The target is a DUF982 domain-containing protein from the Rhizobium/Agrobacterium group, possibly a single domain of it. Its site is a largely helical surface with adjoining loops, where hydrophobic and charged side chains intermingle.

Target sequence: MHPNEIPKPTEIEWQPVMVTFPDGRVHKICGPLEAFEVLSCEPEDKLYLNAKLCCRLAMERKMSADKARLAFIAATLERMLKVV

Starting antibody Fv: VH: QVQLQQSDAELVKPGASVKISCKASGYTFEFQLMHWVKQKPEQGLEWIGYIAPQYGYTKYNEKFKGKATLTADKSSSTAYMQLNSLTSEDSAVYFCKMEMRDYWGQGTTLTVSS VL: DIVMTQSQKFMSTSLGNRVSVTCKASQNAFRLVAWFQQKPGQSPKTLIYSASTRYSGVPDRFTGSGSGTDFTLTINNVQSEDLAEYFCQQDLSSSLTFGGGTKLEIK

Modelled complex:
């Protein structure tokens, strides 16, 4: 990142999270935008909805990227793409 | 299914205030943004602001700061928008809209008339 | 703010024809664009989200395409009930912005 540049909402990054879907595909998720897009393609439940909200709030800079990352991890670990 | 039920139409005088409600039926109320949108006849849609009920965060379109106040009650799954110091320019249909599911309320018509 | 522009305010067509409504974003919106239909006196109804995913209950004749800055809603085999105004919306920013709308008239 350039010394005098604040990242745009779409450029916010976190320590990468590796997500394996039931079809065997692996995604490397590096920030809240990518996480939001992945969650938008999945069945909705409370953990997924909260993770989407946290990613949205991180992009709005109302929540830290670290907190959003933890919410995303919780959603992916609990679900691992199981559907109710 | 999630449904959004808004309060009834309002006819008010200039200078008054109104509080429009939007009740969500469903378990997802607190885990998303609830948006409010204004539509005047023959005009497009104009975003007013949102509230995130889970965390109490709000954001407003600068045009509506001071005009609109957004609140929510998680226990009743109801979002509220208060509009102050009403003028004829505030006459419009106001919608609530859930972000994650893109559900729209049925609209609340506000008529400001002397 | 992300400005969404629908360059055509009005469009006219005949039953059975194919029409395309276009929308341009002022910056990369990725695939985070939705399309709504609004009939006179009614609230908007979602047709398409994530650029190309049809909402539940939406007829197959409605298709969405595009990514980045250029997005298209295509209506195949236009029916009389498709008389409405069509809006795009960006979903990238929670400060929502909408296209100005395109009114579809059916001859």
């Amino acid at each position: 990142m350039h010394p005098n540049e604040i990242p745009k909402p779409t450029e916010i990054e976190w320590q990468p999270v590796m997500v394996t879907f039931p079809d065997g595909r692996v995604h490397k998720i590096c920030g809240p935008l990518e996480a939001f897009e992945v969650l938008s393609c999945e069945p909705e439940d409370k953990l997924y909805l909260n993770a989407k909200l946290c990613c949205r709030l991180a992009m709005e800079r109302k929540m830290s990227a670290d907190k959003a990352r933890l919410a995303f991890i919780a959603a992916t670990l609990e679900r691992m793409l199981k559907v109710v | 299914q999630v449904q959004l039920q808004q309060s009834d139409a309002e006819l008010v005088k200039p200078g008054a205030s109104v509080k429009i409600s939007c009740k969500a039926s469903g378990y997802t109320f607190e885990f998303q943004l609830m948006h409010w949108v204004k539509q005047k006849p023959e005009q497009g849609l104009e975003w007013i602001g949102y509230i995130a009920p889970q965390y109490g965060y709000t954001k407003y379109n600068e045009k509506f700061k001071g005009k609109a106040t957004l609140t929510a009650d998680k226990s009743s799954s109801t979002a509220y928008m208060q509009l102050n110091s009403l003028t004829s320019e505030d006459s419009a249909v106001y919608f609530c809209k859930m972000e994650m599911r893109d559900y729209w309320g049925q609209g609340t018509t506000l008529t400001v008339s002397s | 703010d992300i400005v969404m522009t629908q360059s055509q305010k009005f469009m006219s067509t005949s039953l059975g024809n194919r029409v395309s409504v276009t929308c341009k974003a002022s910056q990369n919106a990725f695939r985070l664009v939705a399309w709504f239909q609004q009939k006179p006196g009614q609230s908007p109804k979602t047709l398409i989200y994530s650029a190309s995913t049809r909402y539940s209950g939406v007829p197959d004749r409605f298709t969405g395409s595009g990514s980045g800055t250029d997005f298209t809603l295509t209506i195949n085999n236009v029916q009389s009930e498709d008389l409405a105004e069509y809006f795009c919306q960006q979903d990238l920013s929670s400060s929502l912005t909408f296209g100005g709308g395109t009114k579809l008239e059916i001859k």

Numbering is sequential along each chain, and residues without a heavy-chain or light-chain label belong to the target. All structures and outcomes are model predictions, untested by experiment. Each variant is built on and compared with the reference, the best design so far.

Heavy-chain E99Y ranks worse than the starting design. In CDR-H3, heavy-chain Glu99 forms a salt bridge with Arg56. Tyrosine instead hydrogen-bonds to Arg56 and lies against it and Phe36, while heavy-chain Met100 leaves Phe36. Light-chain Asp91 now pairs with Arg56, but apparently cannot make up for the missing glutamate.

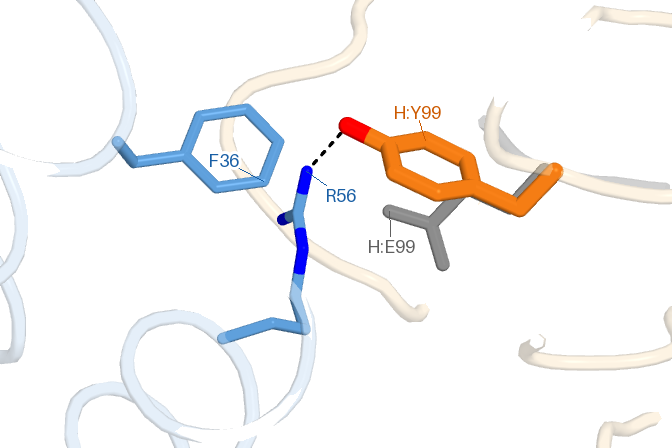
Heavy-chain E99Y beside Phe36 and Arg56, with the old side chain gray, the new one orange and target residues blue. In every panel, a dashed line is a polar contact in that particular model; some don't hold up in repeat predictions, and the text doesn't count them.

Heavy-chain L33R with light-chain L32I+S94L is computed to be strongly unfavorable. In the reference, heavy-chain Leu33 rests on Leu53, light-chain Leu32 on Phe36, and light-chain Ser94 hydrogen-bonds to Arg56 and Glu60. The variant cannot be placed reliably on the target, so its contacts offer no explanation.

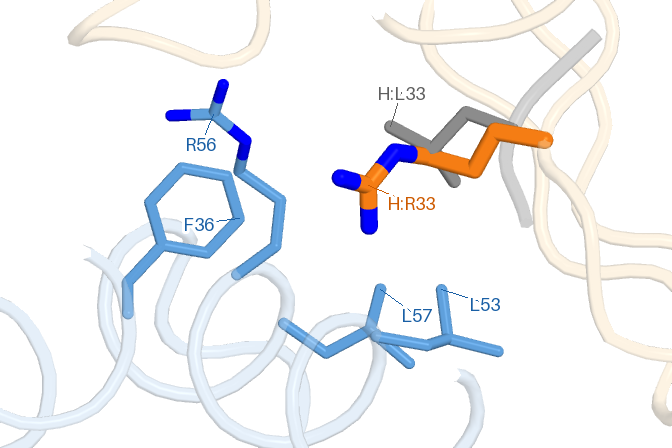
Heavy-chain L33R, overlaid on the reference pose, near Phe36, Leu53, Arg56 and Leu57.

Heavy-chain Y27W+L33R+T58N also ranks far worse. The reference has heavy-chain Tyr27 against Lys46 and a backbone hydrogen bond from heavy-chain Thr58 to Lys62, whereas the variant's placement is again uncertain. The shared L33R is suspect, since it would put positive charge beside Leu53 and Arg56, but it is not tested alone.

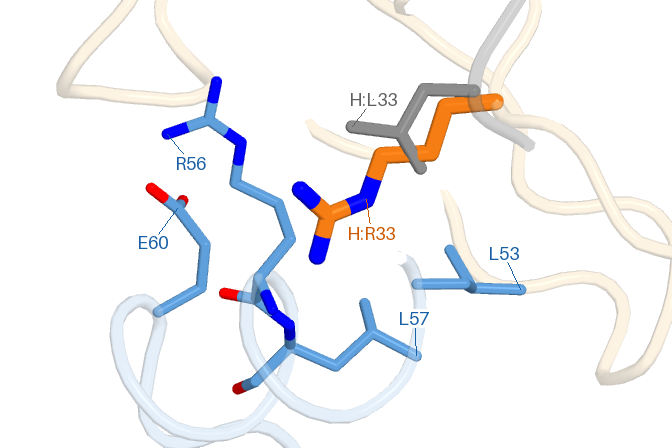
Heavy-chain L33R, overlaid on the reference pose, near Leu53, Arg56, Leu57 and Glu60.

Heavy-chain F31Y+L33Y+E99T underperforms in silico. In CDR-H1, heavy-chain Tyr31 keeps the contacts with Lys46, Leu49 and Asn50, and heavy-chain Tyr33 reaches beyond Leu53 to Arg56, Leu57 and Glu60. However, heavy-chain Thr99 only grazes Arg56, and heavy-chain Lys59 loses its salt bridge with Glu60. The lost charge pairs may outweigh the broader packing.

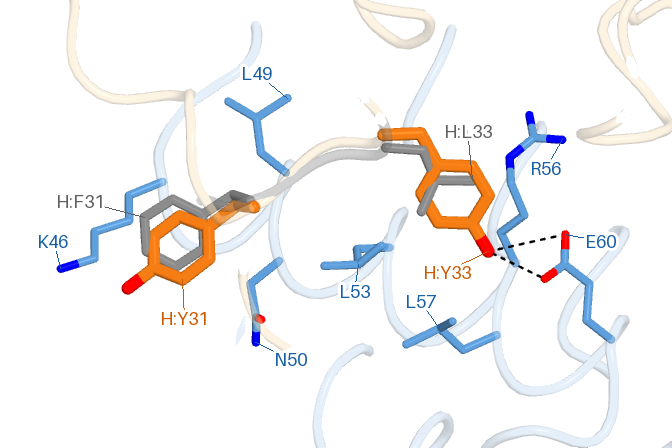
Heavy-chain F31Y+L33Y with Lys46, Leu49, Asn50, Leu53, Arg56, Leu57 and Glu60.

Heavy-chain F31Y+Y57D+M100G ranks about level with the reference. Heavy-chain Tyr31 drops the Asn50 contact. In CDR-H2, heavy-chain Asp57 still touches Lys62 but loses the tyrosine's Leu57 packing and its hydrogen bond to the Lys62 backbone. Glycine gives up the methionine's contacts with Phe36 and Lys52. These interactions may be dispensable, or their loss may be offset.

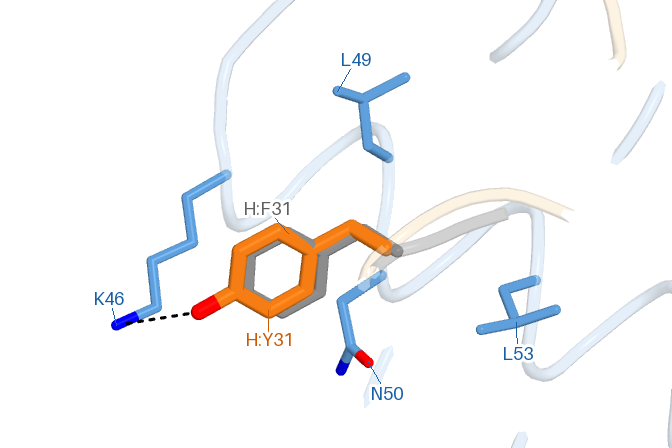
Heavy-chain F31Y with Lys46, Leu49, Asn50 and Leu53.

Heavy-chain E99F is expected to reduce affinity. The ring lies against Phe36, Lys52 and Arg56, and light-chain Asp91 again takes up a salt bridge with Arg56. As with tyrosine, aromatic packing seems a poor substitute for a carboxylate facing this arginine.

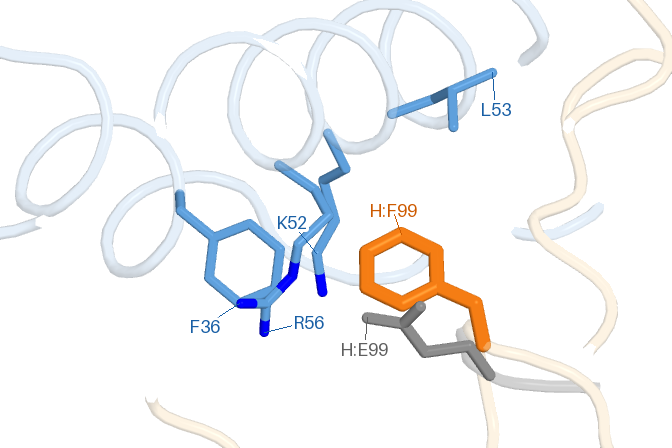
Heavy-chain E99F with Phe36, Lys52, Leu53 and Arg56.

Light-chain S93A leaves predicted affinity essentially unchanged. This CDR-L3 serine only skims Arg56 and Glu60, and alanine stays marginally near Arg56. The hydroxyl seems to contribute little, although neighboring light-chain Ser94 stops packing against Glu60.

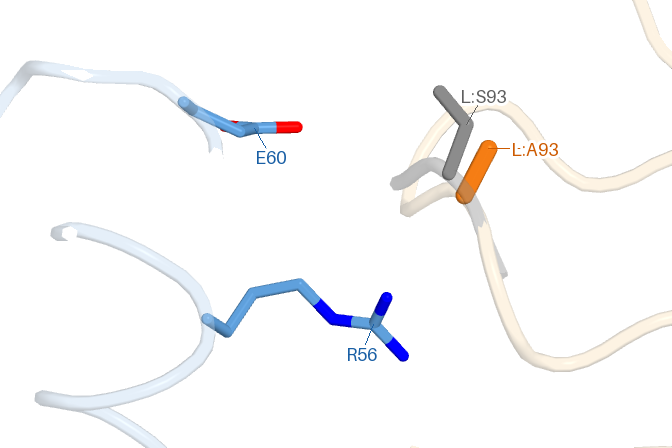
Light-chain S93A near Arg56 and Glu60.

Heavy-chain K59S+E99M with light-chain L92K is inferior by the score. The heavy-chain changes remove the salt bridges to Glu60 and Arg56, leaving methionine merely resting on the arginine. Light-chain Lys92 keeps the Thr10 contact but loses the backbone hydrogen bond to Arg56. Weaker polar pairing is a plausible cause, though the changes cannot be separated.

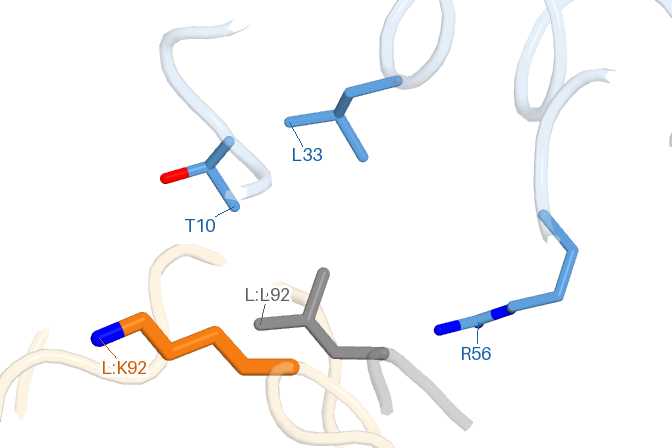
Light-chain L92K with Thr10, Leu33 and Arg56.

Heavy-chain Q32L+Y50D+Y55H with light-chain S93H ranks worse. Heavy-chain Asp50 brings negative charge close to Glu60, where repulsion is likely. Heavy-chain His55 retains Leu53 and Leu57 but loses the tyrosine's Met63 contact and Asn50 hydrogen bond. The other changed positions remain peripheral.

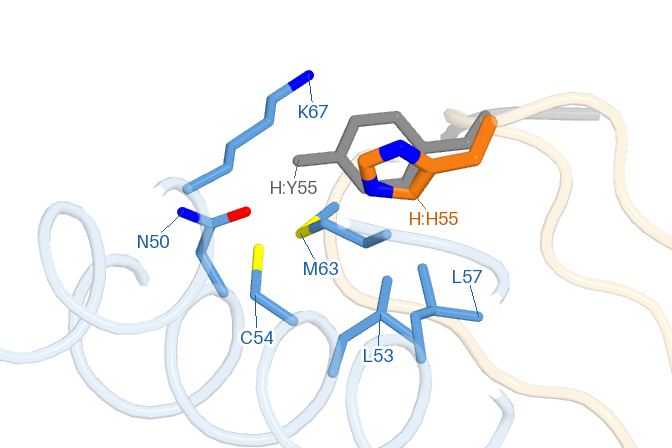
Heavy-chain Y55H with Asn50, Leu53, Cys54, Leu57, Met63 and Lys67.

Heavy-chain R101P is expected to enhance affinity and becomes the reference. The arginine's salt bridge with Glu44 disappears, and proline only brushes Cys41. Light-chain Leu32 gains contact with Glu37, while heavy-chain Tyr55 loses its Asn50 hydrogen bond and heavy-chain Met100 leaves Phe36. These contacts do not readily explain the gain, but proline may hold CDR-H3 in a more suitable shape.

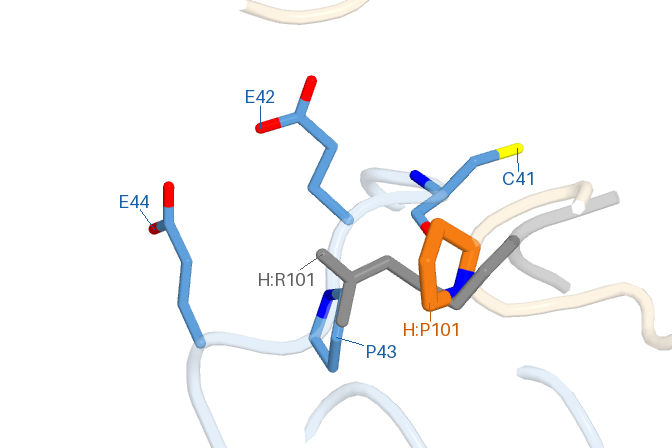
Heavy-chain R101P near Cys41, Glu42, Pro43 and Glu44.

Heavy-chain F31T+Y50W+Y57F with light-chain L96P underperforms this new reference in silico. Small, polar heavy-chain Thr31 gives up the ring's packing against Lys46, Leu49 and Asn50. Heavy-chain Trp50 trades a hydrogen bond to Glu60 for packing on Leu57 and Glu60. Heavy-chain Phe57 preserves the Leu57 and Lys62 contacts, and light-chain position 96 stays clear of the target. Either the lost packing or the lost hydrogen bonding could contribute.

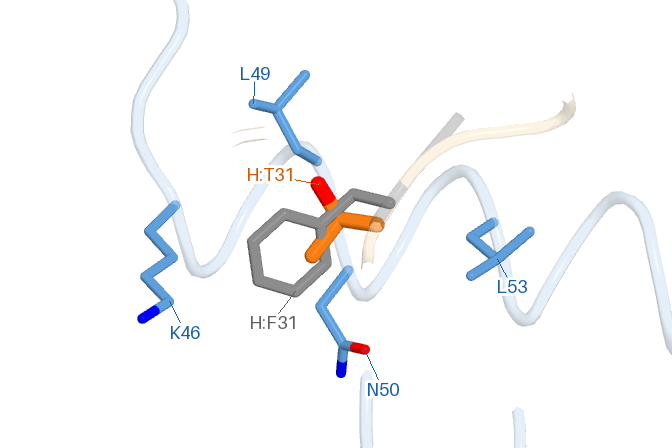
Heavy-chain F31T with Lys46, Leu49, Asn50 and Leu53.

Heavy-chain E30T+F31L with light-chain F30R is computed to be favorable, and all three changes are carried forward. In CDR-L1, light-chain Arg30 leaves Thr10, keeps the Leu33 contact and forms a salt bridge with Glu37. Arginine plausibly suits this spot by combining an aliphatic stem with a charged tip. Heavy-chain Leu31 still packs against Lys46 and Leu49, while heavy-chain Thr30 remains peripheral. Heavy-chain Met100 and light-chain Tyr49 also settle against Pro43, so the credit cannot be assigned to one change.

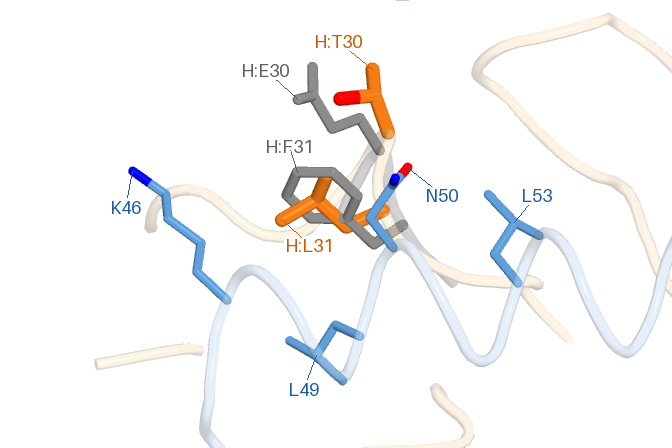
Heavy-chain E30T+F31L with Lys46, Leu49, Asn50 and Leu53.

Heavy-chain Y27T+A52V+M100S with light-chain T53N ranks better and becomes the reference. Heavy-chain Ser100 exchanges packing on Ser40, Pro43 and Leu49 for hydrogen bonds to Lys52 and the Pro43 backbone. Heavy-chain Val52 reaches Leu53, which alanine did not, and heavy-chain Glu99 now packs against Phe36 and Arg56. Heavy-chain Thr27 abandons Glu44 and Lys46, and light-chain Asn53 scarcely meets Cys41. A closer central fit may compensate for the losses at CDR-H1.

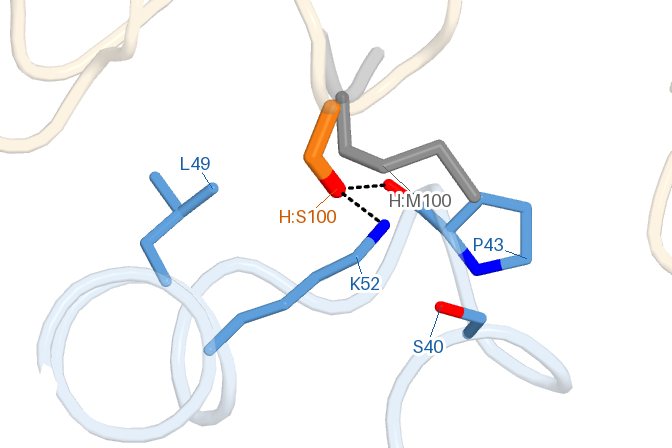
Heavy-chain M100S with Ser40, Pro43, Leu49 and Lys52.

Heavy-chain T27Y+Y57I with light-chain Y55A is expected to reduce affinity sharply. The restored heavy-chain Tyr27 finds no stable contact, and heavy-chain Ile57 keeps Leu57 and Lys62. In CDR-L2, alanine removes the ring that covered Pro43 and Glu44, and heavy-chain Ser100 loses its hydrogen bond to the Pro43 backbone. Loosening around this target loop is a likely cause, though no variant isolates it.

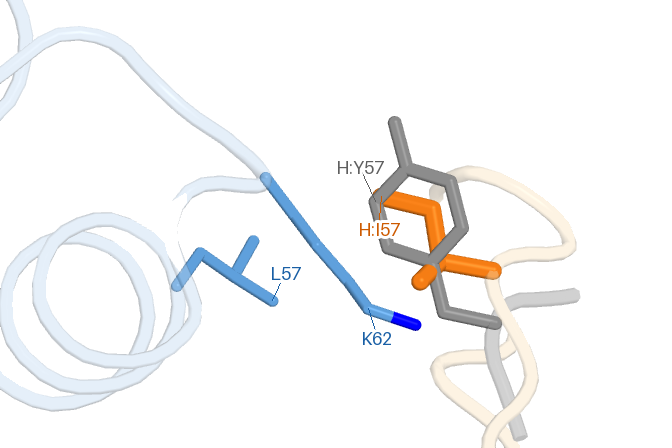
Heavy-chain Y57I with Leu57 and Lys62.

Heavy-chain V52L is inferior by the score. Leucine reaches Leu57 as well as Leu53, but heavy-chain Tyr55 loses Leu57, heavy-chain Glu99 leaves Phe36, and heavy-chain Ser100 loses its Pro43 hydrogen bond. The larger side chain appears to unsettle its neighbors.

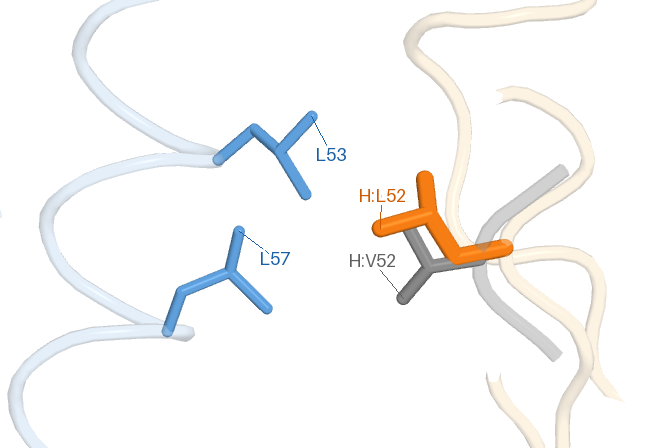
Heavy-chain V52L with Leu53 and Leu57.

The best design overall carries heavy-chain Y27T+E30T+F31L+A52V+M100S+R101P and light-chain F30R+T53N. It ranks far better than the starting design, and its interface is predicted with confidence.

Final sequence: VH: QVQLQQSDAELVKPGASVKISCKASGTTFTLQLMHWVKQKPEQGLEWIGYIVPQYGYTKYNEKFKGKATLTADKSSSTAYMQLNSLTSEDSAVYFCKMESPDYWGQGTTLTVSS VL: DIVMTQSQKFMSTSLGNRVSVTCKASQNARRLVAWFQQKPGQSPKTLIYSASNRYSGVPDRFTGSGSGTDFTLTINNVQSEDLAEYFCQQDLSSSLTFGGGTKLEIK

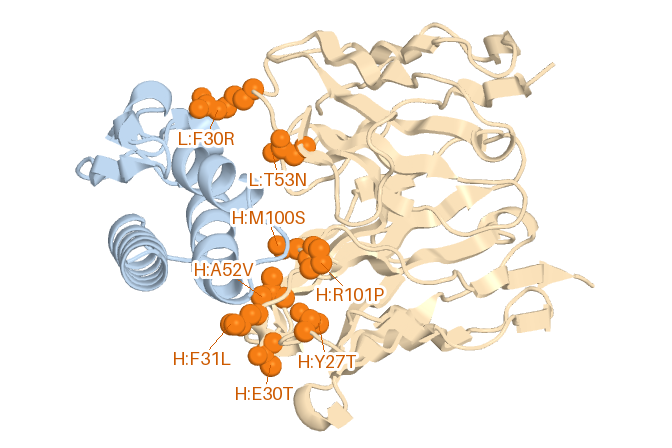
The final complex, with the target pale blue, the binder pale orange and side chains that differ from the start as orange spheres.

The predictions favor a binder centered on Arg56, which meets heavy-chain Glu99 and the backbone of light-chain Asp91 and Leu92. Every variant replacing that glutamate ranks worse. Flanking charge pairs join heavy-chain Lys59 to Glu60 and light-chain Arg30 to Glu37, although their individual contributions are not isolated. The surface formed by Leu49, Leu53 and Leu57 appears to suit hydrophobic side chains of the right size: leucine at heavy-chain position 31, valine rather than leucine at 52, and tyrosines at 55 and 57.

Around Pro43, the predictions favor small, polar heavy-chain Ser100, followed by proline at 101, together with the rings of light-chain Tyr49 and Tyr55. They argue against aromatics at heavy-chain position 99 and, more tentatively, against arginine at heavy-chain position 33, an acid near Glu60, or removal of the light-chain Tyr55 ring. Added contacts or salt bridges do not by themselves guarantee higher predicted affinity.